The target is competence protein ComK from Salibacterium salarium.

Target sequence: MERGLLEDVQDKYVVVTETKALVPVFDIEIRTMIYETNRRIIFSRQTPLEIMKAACLDGGASMNGRIDYVRDIIGIYQRRPIPVNETEGIYAFPLLSQKDPANCWIFYSHVRKGLTDKNTGEGIVLFFDGQQLPVTVSSHRLKQQIFKTSHCKSVCESRVNRRLQYKNT

Starting nanobody, numbered sequentially along the chain: QVQLVESGGGLVQPGGRLRLSCAASGFTGIINLMQWYRQSPGTERELVAAILVLDDRTDYGDSVKGRFTISRDNAKTTVYLEMNSLKPEDTATYYCSAFASGYFYWGRGTQVTVSS

Folding the sequences together gives this model.
């Protein structure tokens, strides 16, 4: 199935490894604009948070459980990155509080780095495929979230490795 | 105040050309996506073309691929729709749309009529 910028609005969107970002839309019908690899833009009637909650369940645990793990085990207390599906390498971070309707979710594996818009000081996400996504938070906030998620991913992967080593001994 | 102002519509013969313009003003944030829609009386609004402003990446509806081209100026405040090989089926009101800061904004539209 070919996909592009002019895709139909979907009732439900399933997060995949190609998912790069969930951007809120304040419209009566459309609630999320989704960025995927290969220059794909998809619209969904679900909010970004609804999509995230479903993705976490598909990955084997509730979003709230993953939030607790990040807080209590990893030690990140605000705007927490979410290990959505560790097996598939899917980690996402918010730019604002997850309850904020303006919040975006950015999928870490696709992020090359955060850039600064010279005119506004706001952040721009540069993805590895060269696509740029402007965001409505400062570049400082964006870069903080990228660093937090890098740490979250490292801790999650380190704990899996220790468990496998203990099993084999 | 946020405004999108379309221009360039008019009456043209089949096979003809038109260039539509959409001037954006009053935006405080970066415009992410700009689009052209069209609507004929008694039909639903149809997405014609789209451009991701920072990337200059474009896409088109199947009915206009190869005939229409969306582009923007260097200041990223004006978007164009070059319409070639026009057909009677292209007769519609054409609307500009911009997505910025979570909202879609709409212009008032410009009429394109393709008739002998």

All structures and binding effects described here were predicted by computation, and none is an experimental finding.

Round 1 combined Leu33Asn/Ser101Thr. Leu33, in the nanobody's CDR1, only grazed the target's Met33 and Phe43, while Ser101 in CDR3 lay just within reach of the target's Phe26 and Thr136. The pair was predicted to impair binding, and the starting sequence remained the working design. The variant could not be placed on ComK with confidence. A polar amide may have been a poor match for the nonpolar surface facing position 33, but the round could not separate the two mutations.

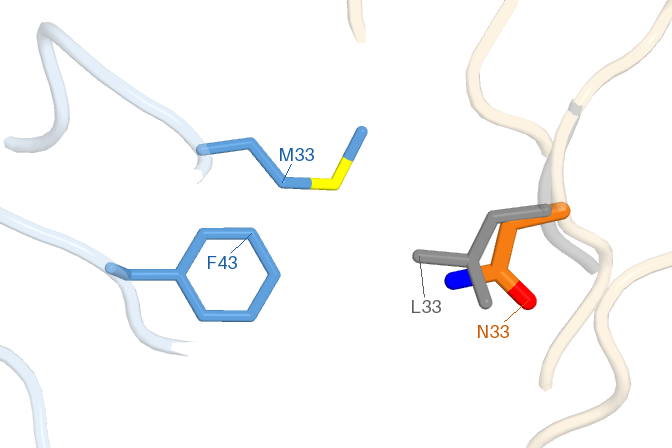
Leu33Asn, laid onto the earlier design's pose, near the target's Met33 and Phe43, with the old side chain in gray, the new one in orange and target residues in blue. Throughout, dashed lines are the polar contacts of just the one model drawn; the text counts only contacts that most of the models share.

Round 2 changed the CDR3 serine alone, with Ser101Ala removing the hydroxyl from its light contact with the target's Phe26 and Thr136. Predicted binding was essentially unchanged, and the mutation was not kept. Alanine still brushed Phe26, which suggested that the hydroxyl had contributed little.

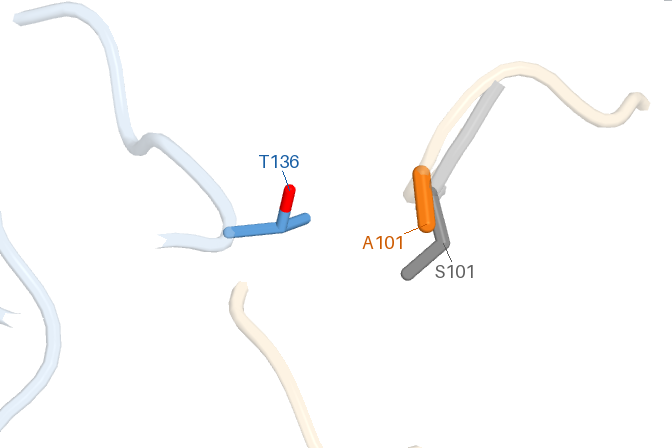
Ser101Ala beside the target's Thr136.

In round 3, Leu54Pro replaced a CDR2 leucine that rested against the target's Gln132 and Pro134. The computed effect on binding was negligible, so leucine stayed. Proline kept only the Pro134 contact, and the nanobody shifted. Its Leu47 met the target's Gly4, while its Ile30 and Asn32 drew away from the target's Asp117 and Pro134, respectively. A compact nonpolar residue apparently sufficed at position 54 in this design.

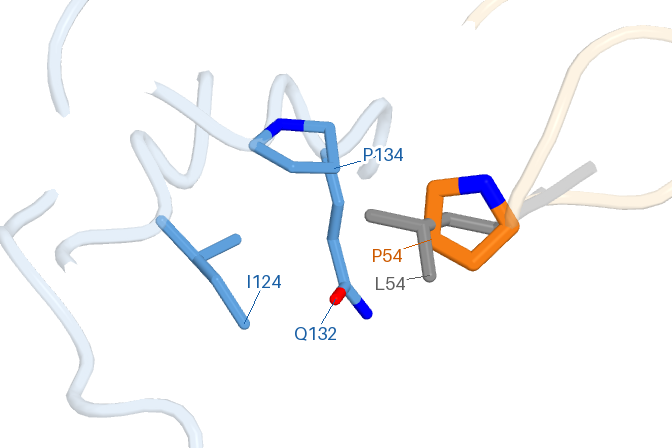
Leu54Pro with the target's Ile124, Gln132 and Pro134.

Round 4 tested Asn32Asp in CDR1, where the asparagine formed a hydrogen bond with the target's Tyr35 and lay against its Pro134. This mutation was predicted to impair binding and was dropped. No reliable arrangement of the complex emerged. Aspartate has nearly the shape of asparagine, but it carries a charge and cannot donate a hydrogen bond through its side chain. Either difference could have been costly in a partly sheltered position.

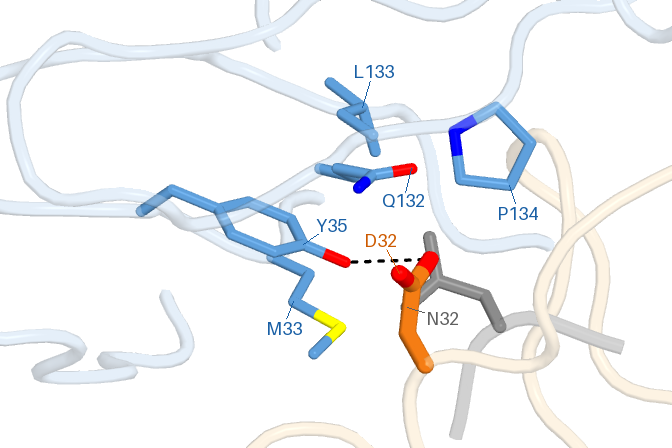
Asn32Asp among the target's Met33, Tyr35, Gln132, Leu133 and Pro134.

Tyr103Ala, in round 5, removed a CDR3 aromatic ring that lay against the target's Phe26. The prediction was that it would impair binding, and the working design kept its tyrosine. The model gave no dependable placement for the variant. A methyl group was probably too short to cover the exposed face of Phe26.

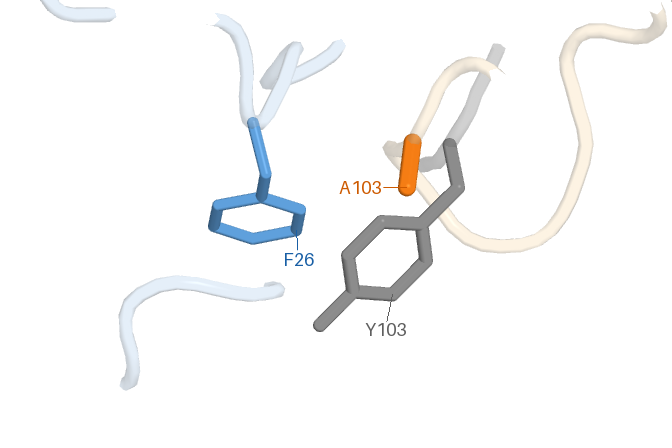
Tyr103Ala next to the target's Phe26.

Round 6 made two mutations in CDR2, Leu52Trp/Thr58Ala. Leu52 touched the target's Leu5 and Ile41, whereas Thr58 had no consistent partner. Together they were predicted to improve binding greatly, and the variant became the working design. Trp52 spread across the target's Met33, Tyr35 and Ile41. The nanobody also settled into a different position, with its framework Trp106 against the target's Glu2. The broad indole ring plausibly covered this largely nonpolar patch better than leucine had. Ala58 made no steady contact, which pointed toward tryptophan as the main contributor, although an indirect effect of the alanine could not be excluded.

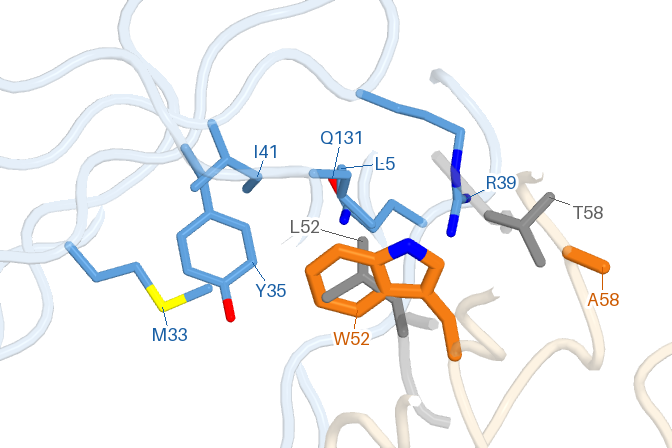
Leu52Trp/Thr58Ala with the target's Leu5, Met33, Tyr35, Arg39, Ile41 and Gln131.

Round 7 added a hydroxyl through Phe104Tyr, at a CDR3 ring nestled against the target's Val25 and Phe43. The mutation was predicted to impair binding severely and was discarded. With tyrosine, the position of the nanobody became uncertain. The phenyl ring probably occupied a snug hydrophobic site, where an added hydroxyl would either collide with its neighbors or lose its water without finding a new partner.

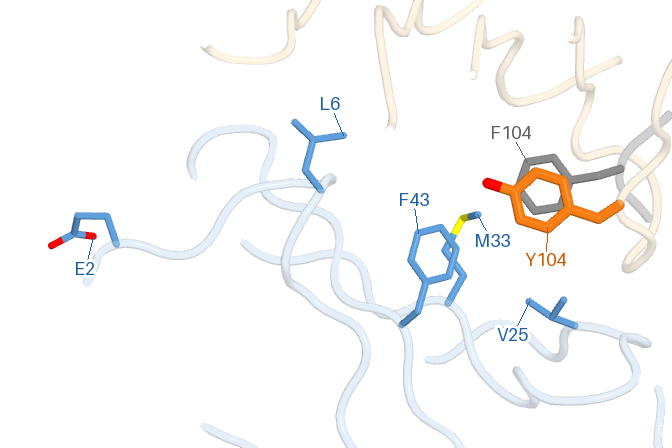
Phe104Tyr surrounded by the target's Glu2, Leu6, Val25, Met33 and Phe43.

Round 8 returned to CDR1 with Leu33Phe. In the working design, this leucine made only glancing contact with the target's Leu6. Phenylalanine was predicted to improve binding and was carried forward. Its ring reached the target's Leu5 and Met33, and nearby contacts rearranged. The nanobody's Trp52 exchanged Met33 for Leu5, and its Asn32 lost the hydrogen bond to the target's Tyr35. The larger side chain seemed to fill space that leucine had left open, gaining enough nonpolar contact to outweigh the lost bond.

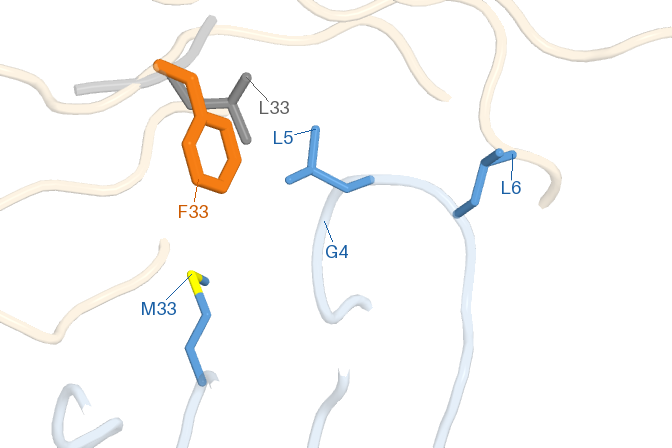
Leu33Phe with the target's Gly4, Leu5, Leu6 and Met33.

In round 9, Arg57Gly removed a CDR2 arginine that lay against the target's Arg39, bringing two positive charges close together. The change was predicted to impair binding, so arginine was retained. Glycine scarcely reached Arg39, although the nanobody's Asp55 gained a hydrogen bond to the backbone of the target's Gln132. Arginines can stack despite their like charges, and this contact may have been worth more than the repulsion cost. Glycine could also have loosened the loop.

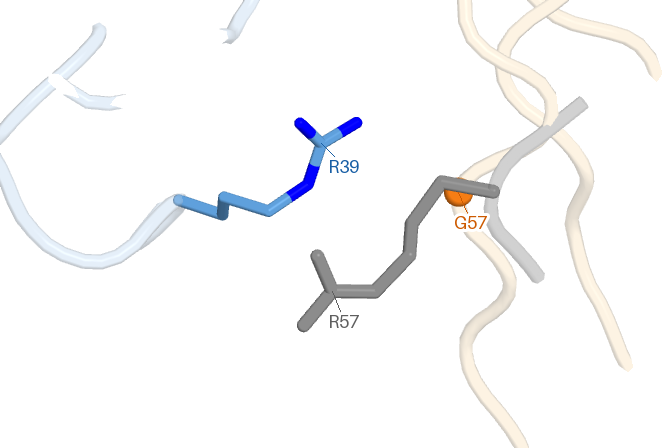
Arg57Gly opposite the target's Arg39.

Round 10 examined Asp55Asn, at a CDR2 aspartate that by then formed a salt bridge with the target's Arg39. Modelling indicated that it would strongly impair binding, and it was not adopted. Asparagine made only marginal contact with Arg39. Since the two side chains are so similar in size, the negative charge was the likely requirement. It may also have eased the close approach of the nanobody's Arg57 to the same target residue.

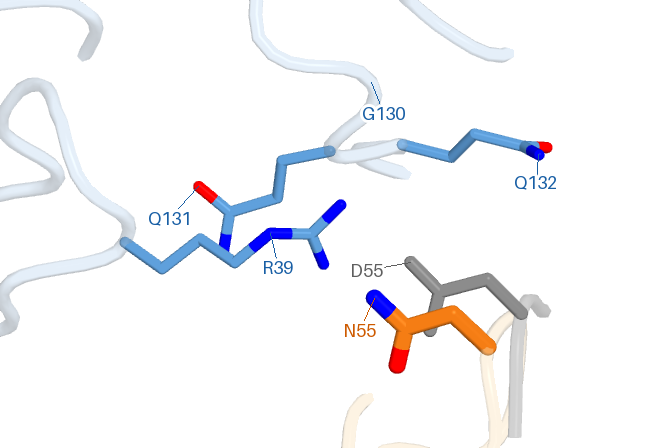
Asp55Asn near the target's Arg39, Gly130, Gln131 and Gln132.

Round 11 brought Leu54Phe to the neighboring CDR2 position, where leucine now touched the target's Ile124, Gln132 and Pro134. The larger residue was predicted to impair binding sharply and was set aside. Phenylalanine reached the same partners, but the nanobody's Ile30 lost the target's Asp117, and its Asn32 lost Pro134. The ring may have been too bulky and wedged CDR1 away. However, proline had caused the same losses in the starting design without a predicted penalty, so those contacts did not fully explain the result.

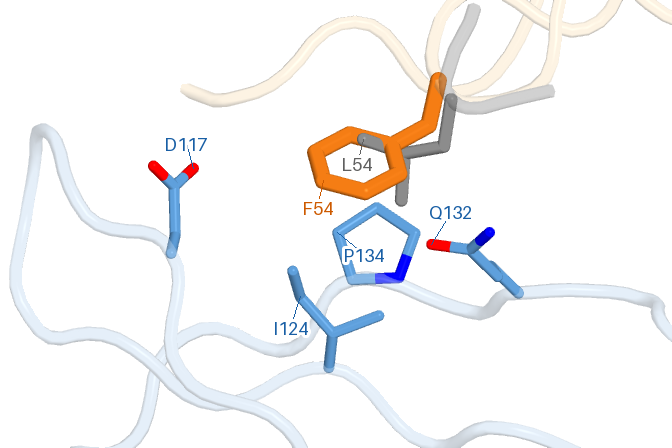
Leu54Phe with the target's Asp117, Ile124, Gln132 and Pro134.

Round 12 repeated Ser101Ala in the current working design, where the serine still skimmed the target's Phe26 and Thr136. Once more, predicted binding stayed about the same, and serine was left in place. Alanine preserved both faint contacts, supporting the view that this hydroxyl was dispensable.

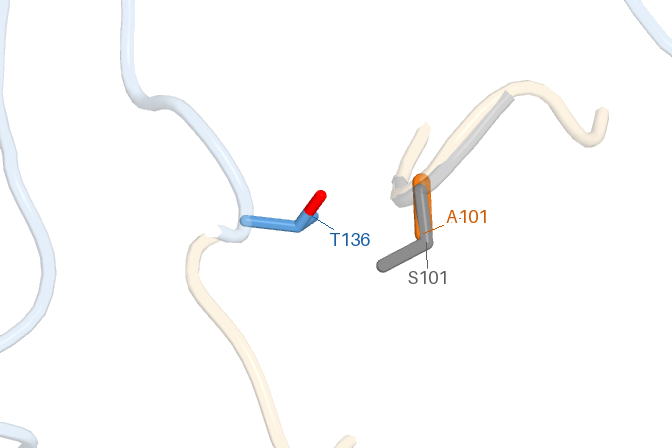
Ser101Ala and the nearby Thr136 of the target.

Asn32Ser, in round 13, shortened the CDR1 residue that continued to rest on the target's Pro134. It was predicted to impair binding, and the working design was unchanged. Serine barely reached the proline. Asparagine thus appeared useful even without its earlier hydrogen bond. Taken with the aspartate result, this suggested that the position needed both sufficient length and a neutral side chain.

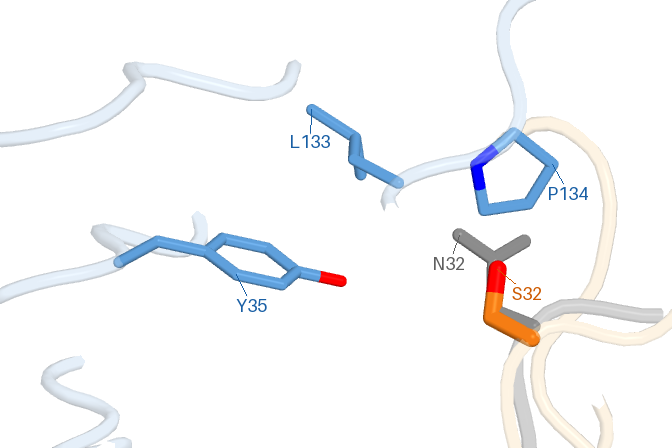
Asn32Ser beside the target's Tyr35, Leu133 and Pro134.

Round 14 altered adjacent CDR3 residues with Gly102Phe/Tyr103Arg. Gly102 formed a backbone-to-backbone hydrogen bond with the target's Phe26, and Tyr103 covered the side chain of that residue. The combination was predicted to improve binding and became the new working design. The nanobody's Phe102 preserved the backbone bond while laying its ring against the target's Val23, Pro24, Phe26, Ala102, Cys104 and Thr136. Arg103 maintained contact with Phe26, apparently supplying the reach that alanine had lacked. Filling the mostly nonpolar hollow beside the former glycine was the likeliest source of the gain, though neither mutation was tested alone.

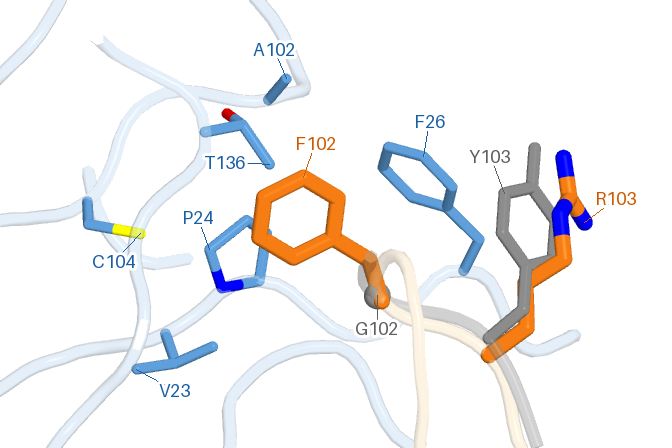
Gly102Phe/Tyr103Arg with the target's Val23, Pro24, Phe26, Ala102, Cys104 and Thr136.

In round 15, Phe99Pro replaced a CDR3 ring seated on the target's Val25 and Met33. Proline was predicted to impair binding to a large degree and was rejected. The variant had no convincing bound arrangement. Proline both removed the aromatic surface and constrained the backbone near the base of CDR3, and either effect could have disturbed the loop's fit.

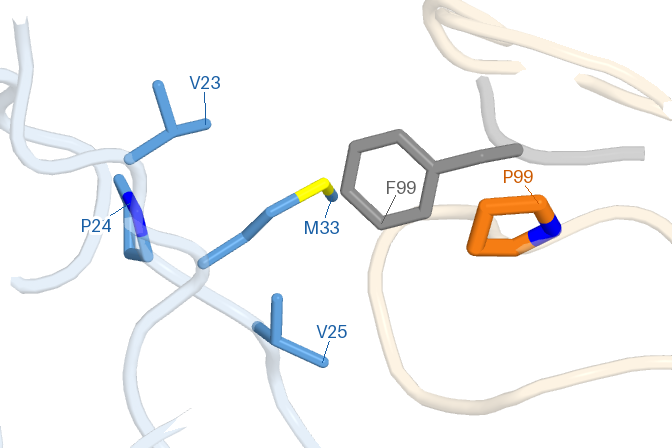
Phe99Pro near the target's Val23, Pro24, Val25 and Met33.

Round 16 paired Asp55Trp/Arg57Gln, replacing the CDR2 aspartate that formed a salt bridge with the target's Arg39 and the arginine that lay alongside it. According to the prediction, the pair would greatly impair binding, and neither mutation was kept. Trp55 lay against the target's Gln131 and Gln132, while Gln57 touched Arg39 and formed a hydrogen bond with it. The nanobody's Trp106 also regained contact with the target's Glu2. These additions apparently could not replace the salt bridge, a reading consistent with Asp55Asn, although the glutamine's share remained unknown.

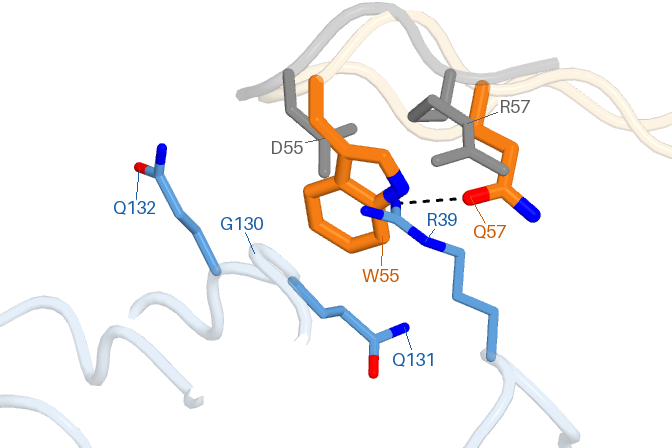
Asp55Trp/Arg57Gln with the target's Arg39, Gly130, Gln131 and Gln132.

Round 17 tested Trp52Phe/Arg103Gln. In CDR2, the tryptophan spanned the target's Leu5, Tyr35 and Ile41, and in CDR3 the arginine rested on the target's Phe26. The double mutation was predicted to impair binding and was not carried forward. Phe52 retained Leu5 and Ile41 but no longer reached Tyr35, which instead formed a hydrogen bond with the nanobody's Asn32. Gln103 still touched Phe26. Reduced coverage by the smaller ring was a plausible cause, but glutamine might also have been a poorer partner than arginine for an aromatic face.

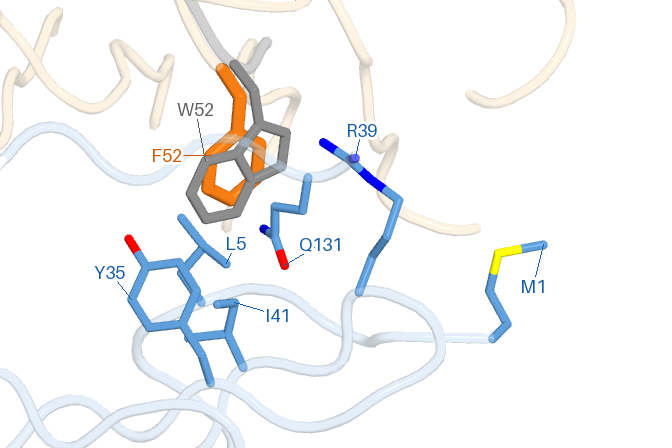
Trp52Phe with the target's Met1, Leu5, Tyr35, Arg39, Ile41 and Gln131.

Round 18 introduced Phe33Asn, at the CDR1 ring that pressed against the target's Leu5 and Met33. This mutation was predicted to impair binding severely, so phenylalanine remained. The variant could not be positioned reliably on the target. A small polar side chain probably left this hydrophobic site unfilled, in keeping with the earlier asparagine variant and with the predicted advantage of phenylalanine over leucine.

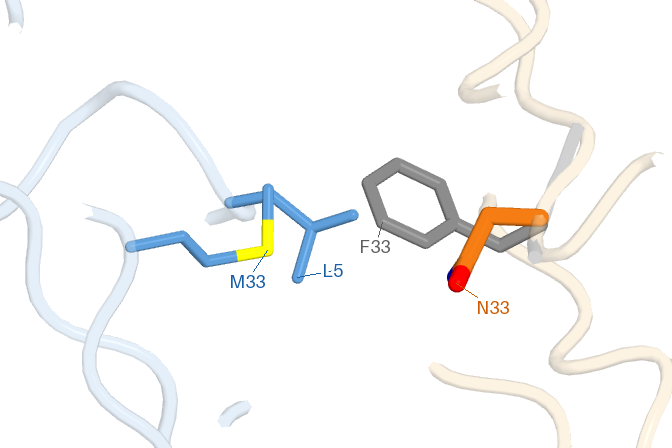
Phe33Asn, laid onto the earlier design's pose, beside the target's Leu5 and Met33.

The best design overall was the one reached in round 14, carrying Leu33Phe/Leu52Trp/Thr58Ala/Gly102Phe/Tyr103Arg. It was predicted to bind far better than the starting nanobody, and its interface was modelled with confidence.

Final sequence: QVQLVESGGGLVQPGGRLRLSCAASGFTGIINFMQWYRQSPGTERELVAAIWVLDDRADYGDSVKGRFTISRDNAKTTVYLEMNSLKPEDTATYYCSAFASFRFYWGRGTQVTVSS

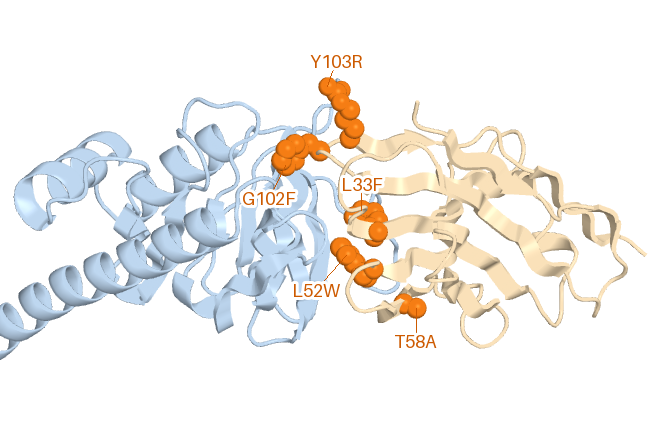
The whole final complex, with the target in pale blue, the nanobody in pale orange and the side chains that differ from the start as orange spheres.

The predictions favored a binder that covered ComK's nonpolar surface with well-fitted aromatic side chains. The nanobody's Phe33 and Trp52 shared the patch formed by the target's Leu5, Met33, Tyr35 and Ile41, and its Phe99 and Phe104 covered the region around the target's Val25, Met33 and Phe43. Phenylalanine at binder position 102 occupied the hollow near the target's Val23 and Pro24 while preserving the backbone bond to Phe26. Position 103 appeared to need a side chain long enough to lie on that target ring, such as tyrosine or arginine.

Around this core, the predictions favored a negative charge at binder position 55 facing the target's Arg39, with arginine retained at 57. They also preferred asparagine at 32 and a modestly sized nonpolar residue at 54, both against the target's Pro134, while position 101 accepted serine or alanine. The final model included framework contacts with the target's N-terminal segment, among them a hydrogen bond from the nanobody's Tyr37 to the backbone of Leu6 and a salt bridge from its Lys65 to Glu2, but no mutation tested them. The changes to avoid, as predicted, were a small polar residue at 33, aspartate or serine at 32, an aromatic ring at 54, loss of the charge at 55, glycine at 57, proline at 99, alanine at 103 and an added hydroxyl at 104.